Target, Tyrosine-protein kinase Lck-like 3 from Homarus americanus: MTSPVQLNNISHNSSSSTTSTSGGTDLPQLTWDSLRLVRNVGAGAFGVSHHGQLTLGNGDVTEVVVKILHTGKANTKEARVLHELAGAGGAPLLYGVTTEPHAIVMQYCQGVRLDSFLSCFKYDVHHRQKAYDATRVALAEFHAAGYAHMDLHAFNIIIDTSTSPYTCHLIDVGISERIWPNDDWC

Starting design, a 68-residue minibinder: MRRRRRGMVLTPEEAPAGIEYVMILRKNPGASPREAKRELREEAGIESDDEELFQHYRMLLERARAKA

A model of the two together, with the target as the first chain:
């Protein structure tokens, strides 16, 4: 591999994807062969999530979450929201989507779920306050990016305690709603 | 001014109490506002007399369960 001359490490618009893009903003496309699944990490109404690895165009490998959508549930709303958020609120960065199977590929966020964190720190107001400070910062960023999460609870919040102050990631953004500038919040 | 809109928009200031209330209600769906307030204070050190916030999160959680 000589010097990279292109900035797009994901093969943009593989020839197999030339069939009907019927309007809308295209999301980054990935090939299934670029992914290696390591472990199932959960299931939900829309699909099954896995911790895995993505091999980028330059050969680098990064950790990802791969959410394989249930048959008949090829809803890309979560991917579009992640794409528009572009990391706001610590939301996972979108790497792209695949089409056989239909999957959403996103950043793997380091940390512990807030529900587990709070269970470990029952009665420990100091540690709980640090997690909530990070959560408030993340939520303000999420809102400033133009979205309300709409499903915010401790299972959808990751706290990374390896930074000071703590870092918060707001995840599972699939039902987020757009906040328009003049919407009535009150 | 009310900040609850169309399926609950949690403000950053409301987030700690709201998140704790959801956790309390997931463990005990029948918790009264008084029980929830006590648990919030004892476990998290958060004082909240906002029963409206508690009832709103109860409604939100019930809607989320119905969708699952």
């Amino acid at each position: 591999m000589t010097s990279p001359v292109q900035l797009n490490n994901i093969s943009h618009n593989s020839s197999s994807s030339t069939t009907s893009t019927s309007g809308g903003t295209d999301l980054p496309q990935l090939t299934w062969d670029s992914l290696r699944l390591v472990r199932n990490v959960g299931a939900g109404a829309f699909g099954v999530s896995h911790h895995g690895q993505l091999t980028l165009g330059n050969g680098d490998v990064t950790e990802v979450v791969v959410k394989i959508l249930h048959t008949g549930k090829a809803n890309t709303k979560e991917a579009r929201v992640l794409h528009e958020l572009a990391g706001a609120g610590g939301a996972p960065l979108l790497y792209g989507v695949t089409t056989e199977p239909h999957a959403i590929v996103m950043q793997y966020c380091q940390g512990v779920r807030l529900d587990s964190f709070l269970s470990c720190f029952k009665y420990d107001v100091h540690h709980r306050q640090k997690a909530y400070d990070a959560t408030r910062v993340a939520l303000a960023e999420f809102h400033a990016a133009g979205y309300a999460h709409m499903d915010l609870h401790a299972f959808n919040i990751i706290i990374d305690t390896s930074t000071s102050p703590y870092t918060c990631h707001l995840i599972d953004v699939g039902i987020s709603e757009r906040i328009w500038p003049n919407d009535d919040w009150c | 001014m009310r900040r609850r809109r169309r399926g609950m928009v949690l403000t950053p200031e409301e987030a700690p109490a709201g998140i704790e209330y959801v956790m309390i209600l997931r463990k005990n769906p029948g918790a009264s506002p008084r029980e929830a307030k006590r648990e919030l204070r004892e476990e998290a050190g958060i004082e909240s007399d906002d029963e409206e916030l508690f009832q709103h999160y109860r409604m939100l959680l019930e809607r989320a369960r119905a969708k699952a």

The binder's first helix lies on a largely helical patch of the target, where L114, L118, Y132 and L139 offer nonpolar surface beside charged R128 and R136. The binder's N-terminal loop reaches target A148 and W185, and its second helix meets target K122 and Y123. All structures and outcomes here are computed predictions, not measurements. Mutations are always in the binder, and residues numbered above 68 belong to the target.

## Positions 10 and 13

The mutations are L to D at position 10, a loop residue resting on target L139, and E to P at position 13, which grazes R136. Predicted association is strongly disfavored relative to the starting design, and no reliable pose emerges. A charge beside leucine and a proline within the first helix could each be responsible.

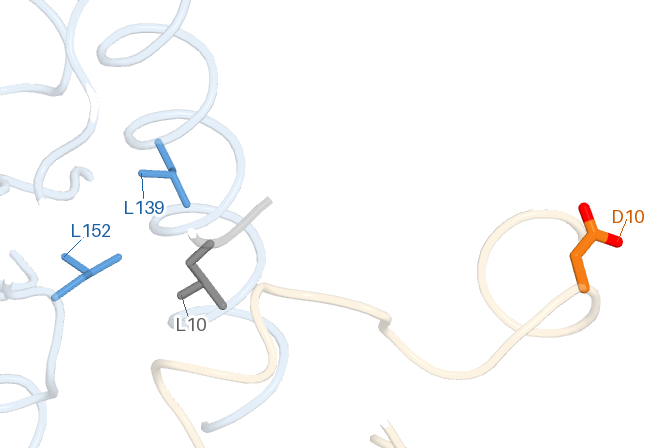
L to D at position 10, overlaid on the earlier pose near L139 and L152, with the old side chain gray, the new one orange and target residues blue. Each close-up shows one of several predicted models, with close polar atoms joined by dashes; a bond that most other predictions lack is treated as absent in the text.

## Positions 2 and 23

R to L at position 2 alters a light contact with target W185, and M to A at position 23 shortens a first-helix residue lying against D115, L118 and A154. The mutant is predicted to underperform the starting design. Neither new residue holds a contact, and binder E43 loses its salt bridge to K122. Alanine may be too short to reach the target.

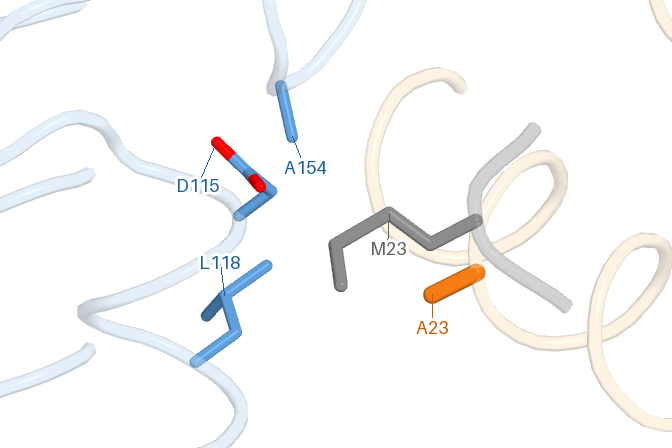
M to A at position 23, with target D115, L118 and A154.

## Positions 3, 5 and 19

R to S at position 3 and R to K at position 5, both near target W185, accompany I to L at position 19, which nestles among L114, Y132, A154 and I157. Predicted affinity falls sharply, leaving no dependable pose. The pocket may need isoleucine's particular branching, though the loop mutations could also matter.

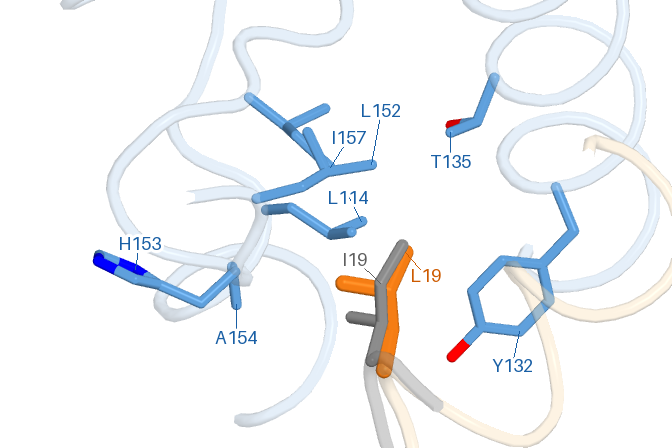
I to L at position 19, among target L114, Y132, A154 and I157.

## Positions 13 and 20

This mutant has E to N at position 13, beside target R136, and E to R at position 20, where glutamate forms a salt bridge with R128 and a hydrogen bond with Y132. The predicted verdict is a large loss. The binder cannot be placed with confidence, plausibly because arginine would repel R128.

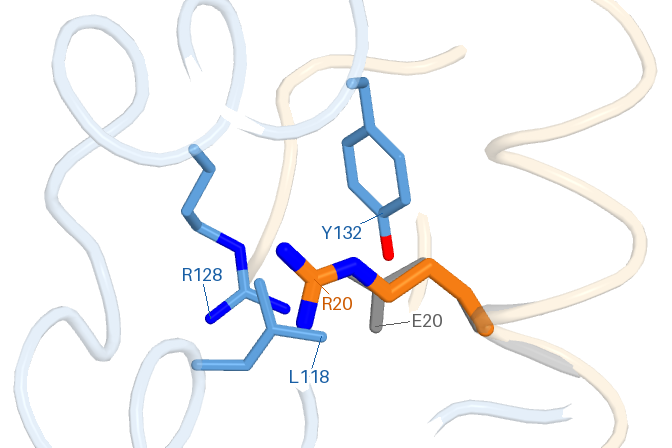
E to R at position 20, overlaid on the earlier pose near target L118, R128 and Y132.

## Positions 26, 42 and 60

Each helix takes a mutation: R to E at position 26, E to P at position 42 and L to F at position 60. The old residues brush target F155, Y123 and M150, respectively. Together these make for a much worse predicted binder, with no settled pose. Proline may disrupt the second helix, but its effect is not isolated.

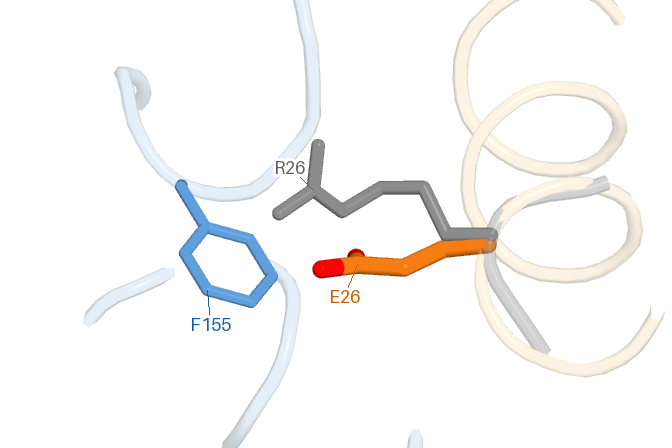
R to E at position 26, overlaid on the earlier pose near target F155.

## Positions 7, 26 and 60

G to S at position 7 and L to K at position 60 change residues skimming target M150, while R to L at position 26 changes one skimming F155. Modelled association is strongly disfavored relative to the starting design. No reliable pose results, and such faint contacts do not explain why.

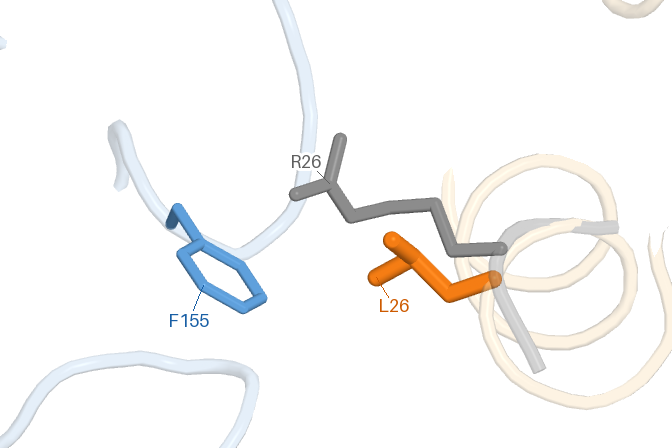
R to L at position 26, overlaid on the earlier pose near target F155.

## Positions 12, 20 and 43

The mutations are P to V at position 12, against target R136, L139 and A140; E to Q at position 20, the partner of R128 and Y132; and E to D at position 43, which engages K122, Y123 and R128. The mutant is predicted to underperform badly and finds no convincing pose. Neutralizing one glutamate and shortening another may weaken both salt bridges.

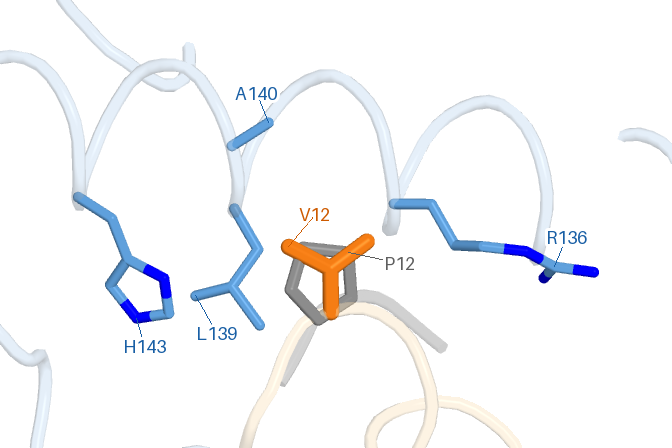
P to V at position 12, with target R136, L139, A140 and H143.

## Positions 11 and 42

T to R at position 11 and E to D at position 42 replace marginal contacts, the first with target L139 and H143, the second with Y123. Predicted affinity stays about level, and the mutations are not kept. Binder R11 reaches C186, while D42 has no stable contact and E43 loses K122, so gain and loss may cancel.

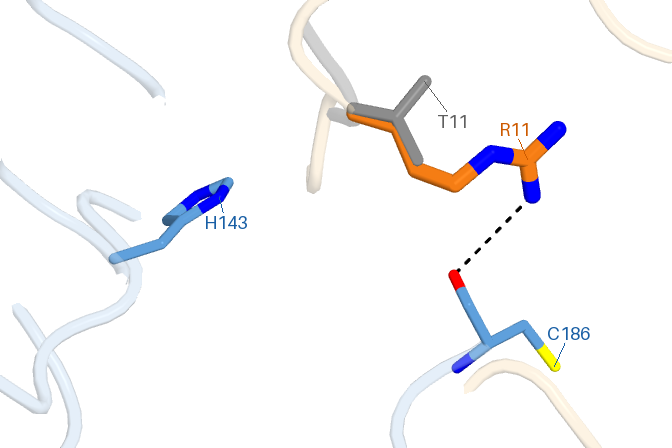
T to R at position 11, with target H143 and C186.

## Positions 2 and 20

R to L at position 2, near target W185, comes with E to M at position 20, removing the carboxylate that pairs with R128 and Y132. The computed verdict is a large loss, without a trustworthy pose. Methionine cannot reproduce those polar contacts, and the losses with arginine and glutamine likewise suggest a need for glutamate.

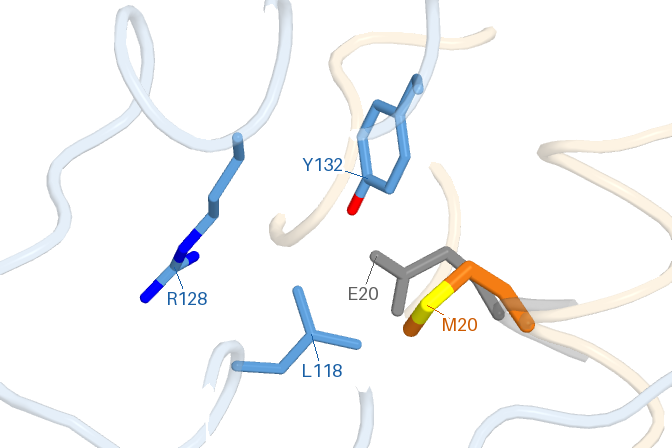
E to M at position 20, with target L118, R128 and Y132.

## Positions 4, 11 and 42

This mutant has R to F at position 4, T to I at position 11 and E to M at position 42. The old residues lightly touch target W185, L139 and H143, and Y123, respectively. The combination makes for a worse predicted binder. Binder F4 settles against target residues including A148, I179 and W185, and its neighbors gain salt bridges, but P16 loses R136 and E43 loses K122. The loop may gain at the helices' expense.

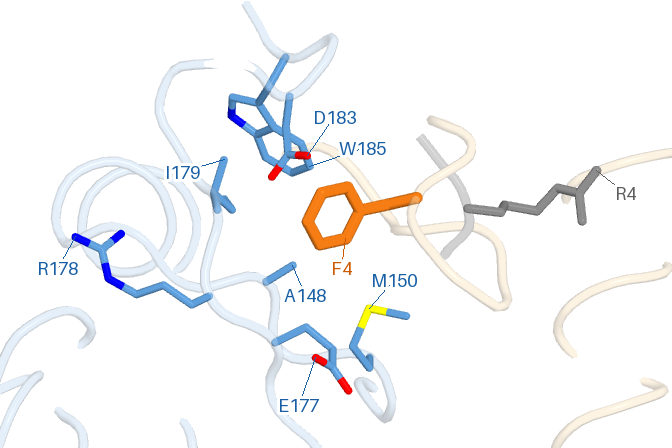
R to F at position 4, with the old binder overlaid on the new pose near target A148, I179 and W185.

## Positions 9 and 23

V to K at position 9 changes a loop contact with target A148, and M to E at position 23 changes the contact with D115, L118 and A154. Predicted association is favored over the starting design, making this the best design so far, and both mutations carry forward. Binder K9 lies against M150 and I46 gains Y132, although E23 only grazes the target and E43 loses K122. Lysine's long aliphatic stem may help, but neither mutation can be credited alone.

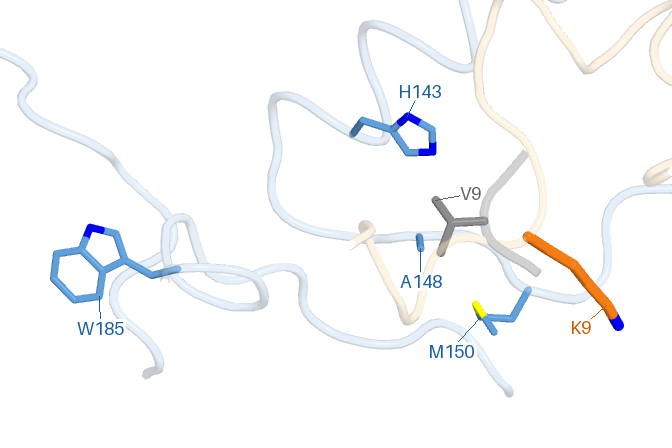
V to K at position 9, with target H143, A148, M150 and W185.

## Positions 9, 12 and 16

K to F at position 9, on target M150, joins P to L at positions 12 and 16, which together cover Y132, R136, L139 and A140. The mutant is predicted to underperform the best design so far. Binder F9 spreads over A148, M150 and C186, but the pose shifts: L12 lacks the A140 contact, L16 keeps only Y132, and I19 leaves Y132 and I157. The added bulk may unseat the first helix.

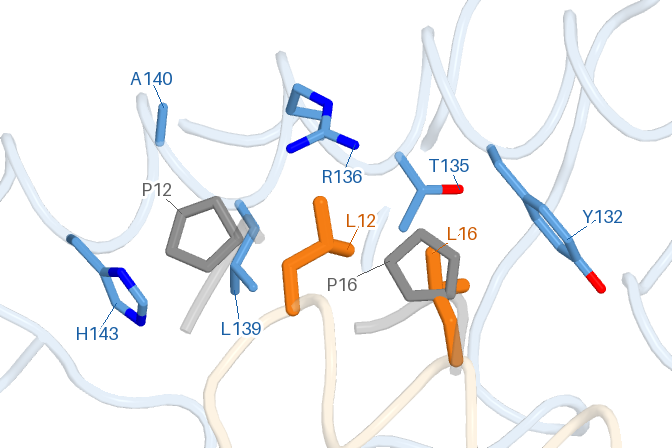
P to L at positions 12 and 16, with target Y132, R136, L139 and A140.

## Positions 6, 16 and 44

The mutations are R to P at position 6, which has no lasting contact; P to I at position 16, on target Y132 and R136; and A to Y at position 44, at the edge of V125 and R128. Predicted affinity rises greatly, and all three carry forward into the best design so far.

In a shifted pose, binder P6 meets D183, I16 spans Y132, T135 and R136, and Y44 brushes Y132. Binder M8 takes over M150 as K9 moves to H143 and I179. Isoleucine may fit the target helix better than proline or leucine, though its share of the gain is unknown.

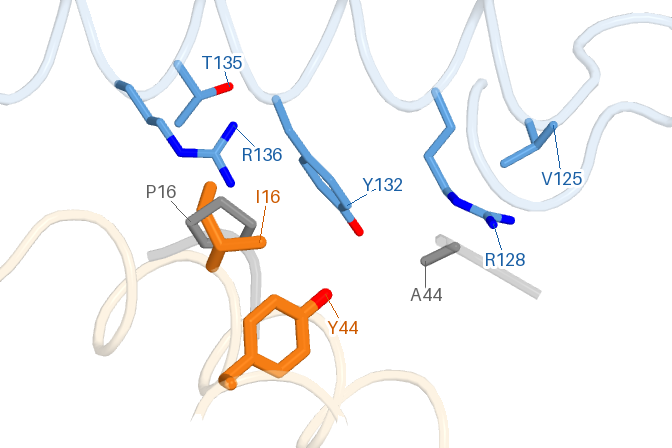
P to I at position 16 and A to Y at position 44, with target R128, Y132, T135 and R136.

## Positions 26 and 67

R to W at position 26 replaces a residue now resting on target F155. K to F at position 67 replaces a third-helix lysine that also touches F155, hydrogen-bonds to N156 and pairs with D172. The predicted verdict is a large loss, with no credible pose. Phenylalanine cannot supply those polar contacts, and two new aromatics may crowd F155.

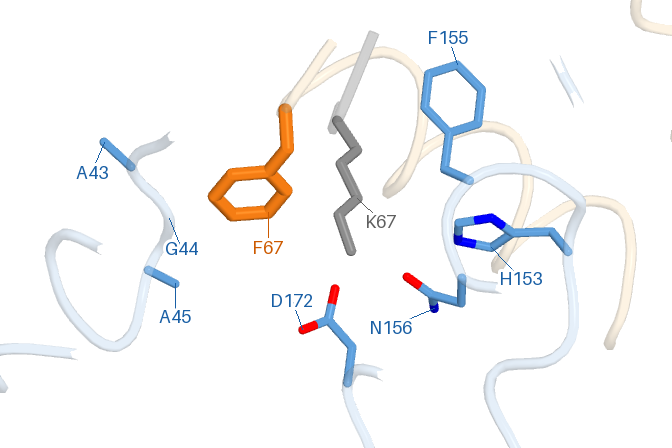
K to F at position 67, overlaid on the earlier pose near target F155, N156 and D172.

## Positions 27 and 67

K to N at position 27 alters a hydrogen-bond partner of target S119, and K to M at position 67 alters the contact with F155, N156 and D172. The pair makes for a much worse predicted binder. Neither new residue stays in contact, and binder A68 loses F155. Methionine is close to lysine in size, hinting that charge matters at 67, though the mutation at 27 may contribute.

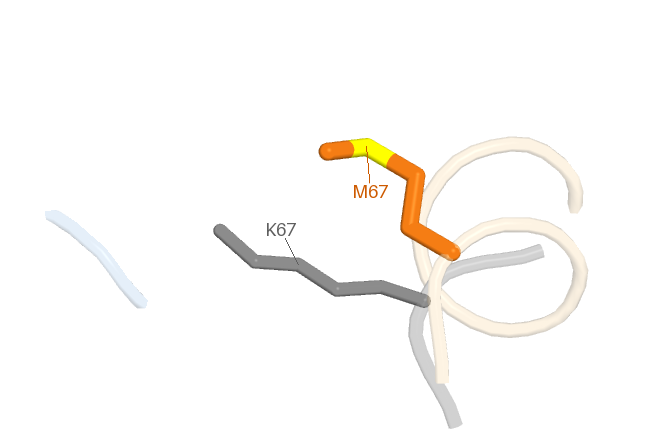
K to M at position 67, with the old binder overlaid on the new pose and no target residue near enough to draw.

## Positions 12 and 23

This mutant carries P to V at position 12, on target R136, and E to Q at position 23, on A154. Predicted association is strongly disfavored relative to the best design so far. Binder V12 adds L139 and Q23 hydrogen-bonds to the L118 backbone, but the pose moves, parting M8 from M150, I19 from I157 and R26 from F155. These losses probably outweigh the local gains.

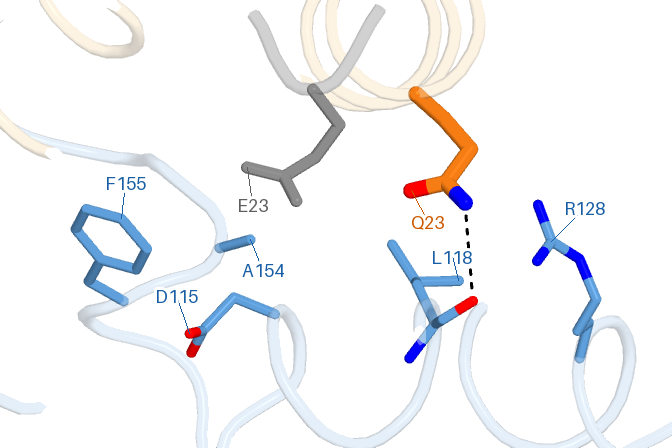
E to Q at position 23, with target D115, L118 and A154.

## Positions 6, 23 and 31

P to R at position 6, on target D183, and E to M at position 23, on A154, restore starting residues, while A to L at position 31 changes a loop residue with no regular contact. The mutant is predicted to underperform the best design so far. Binder M23 regains D115 and L118, and R26 pairs with D115. However, the pose shifts and I16 loses T135, I19 loses I157 and K27 loses S119, apparently a poor trade.

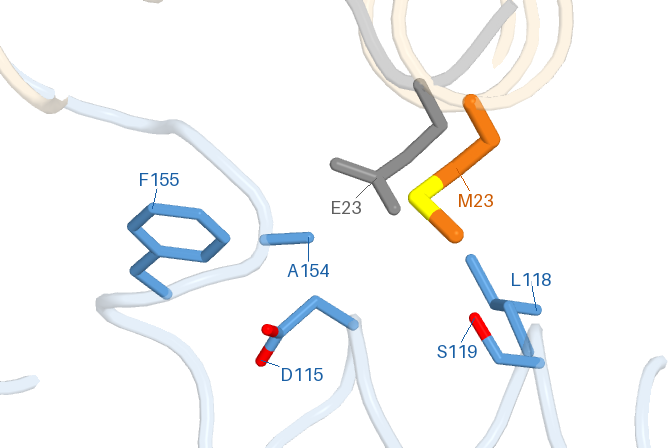
E to M at position 23, with target D115, L118, S119 and A154.

## Positions 60 and 68

L to K at position 60 changes a contact with target D151 and L152, and A to G at position 68 removes a methyl group beside F155. Predicted affinity falls steeply. Binder K60 forms a salt bridge with D151 and touches H153, but G68 holds no contact, K9 relocates and I19 loses I157. The new charge pair seems not to repay the shift in pose.

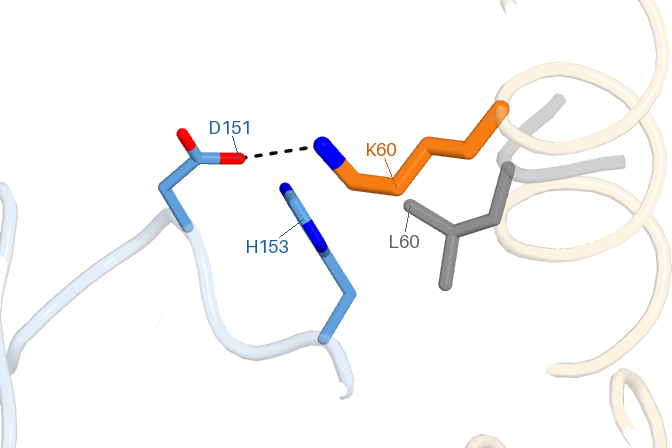
L to K at position 60, with the old binder overlaid on the new pose near target D151 and H153.

## The best design and what the predictions favor

The best design overall combines R to P at position 6, V to K at position 9, P to I at position 16, M to E at position 23 and A to Y at position 44. It is predicted to bind far better than the start, with a confidently modelled interface.

Its sequence: MRRRRPGMKLTPEEAIAGIEYVEILRKNPGASPREAKRELREEYGIESDDEELFQHYRMLLERARAKA

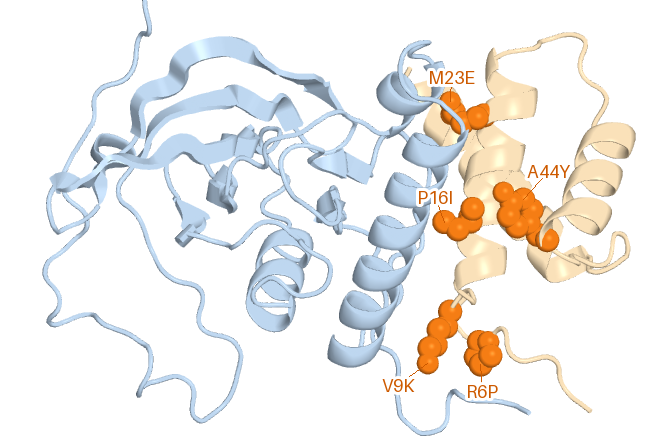
The final complex, with the target pale blue, the binder pale orange and side chains that differ from the start as orange spheres.

On the binder's first helix, the predictions favor branched nonpolar side chains: I16 against target Y132, T135 and R136, and I19 against L114 and I157. They also favor glutamate at 20, hydrogen-bonded to Y132, and at 23, beside A154, with long basic residues at 26 and 27 reaching F155 and S119. On the third helix they favor leucine at 60 against D151 and L152, lysine at 67 for N156 and D172, and alanine at 68 on F155. In the loop, P6, M8 and K9 extend the interface.

The predictions argue against removing the charges at 20 and 67, and against gaining local contacts through a shift that pulls binder I19 off target I157. Because every mutant combines mutations, these preferences for individual positions remain inferences.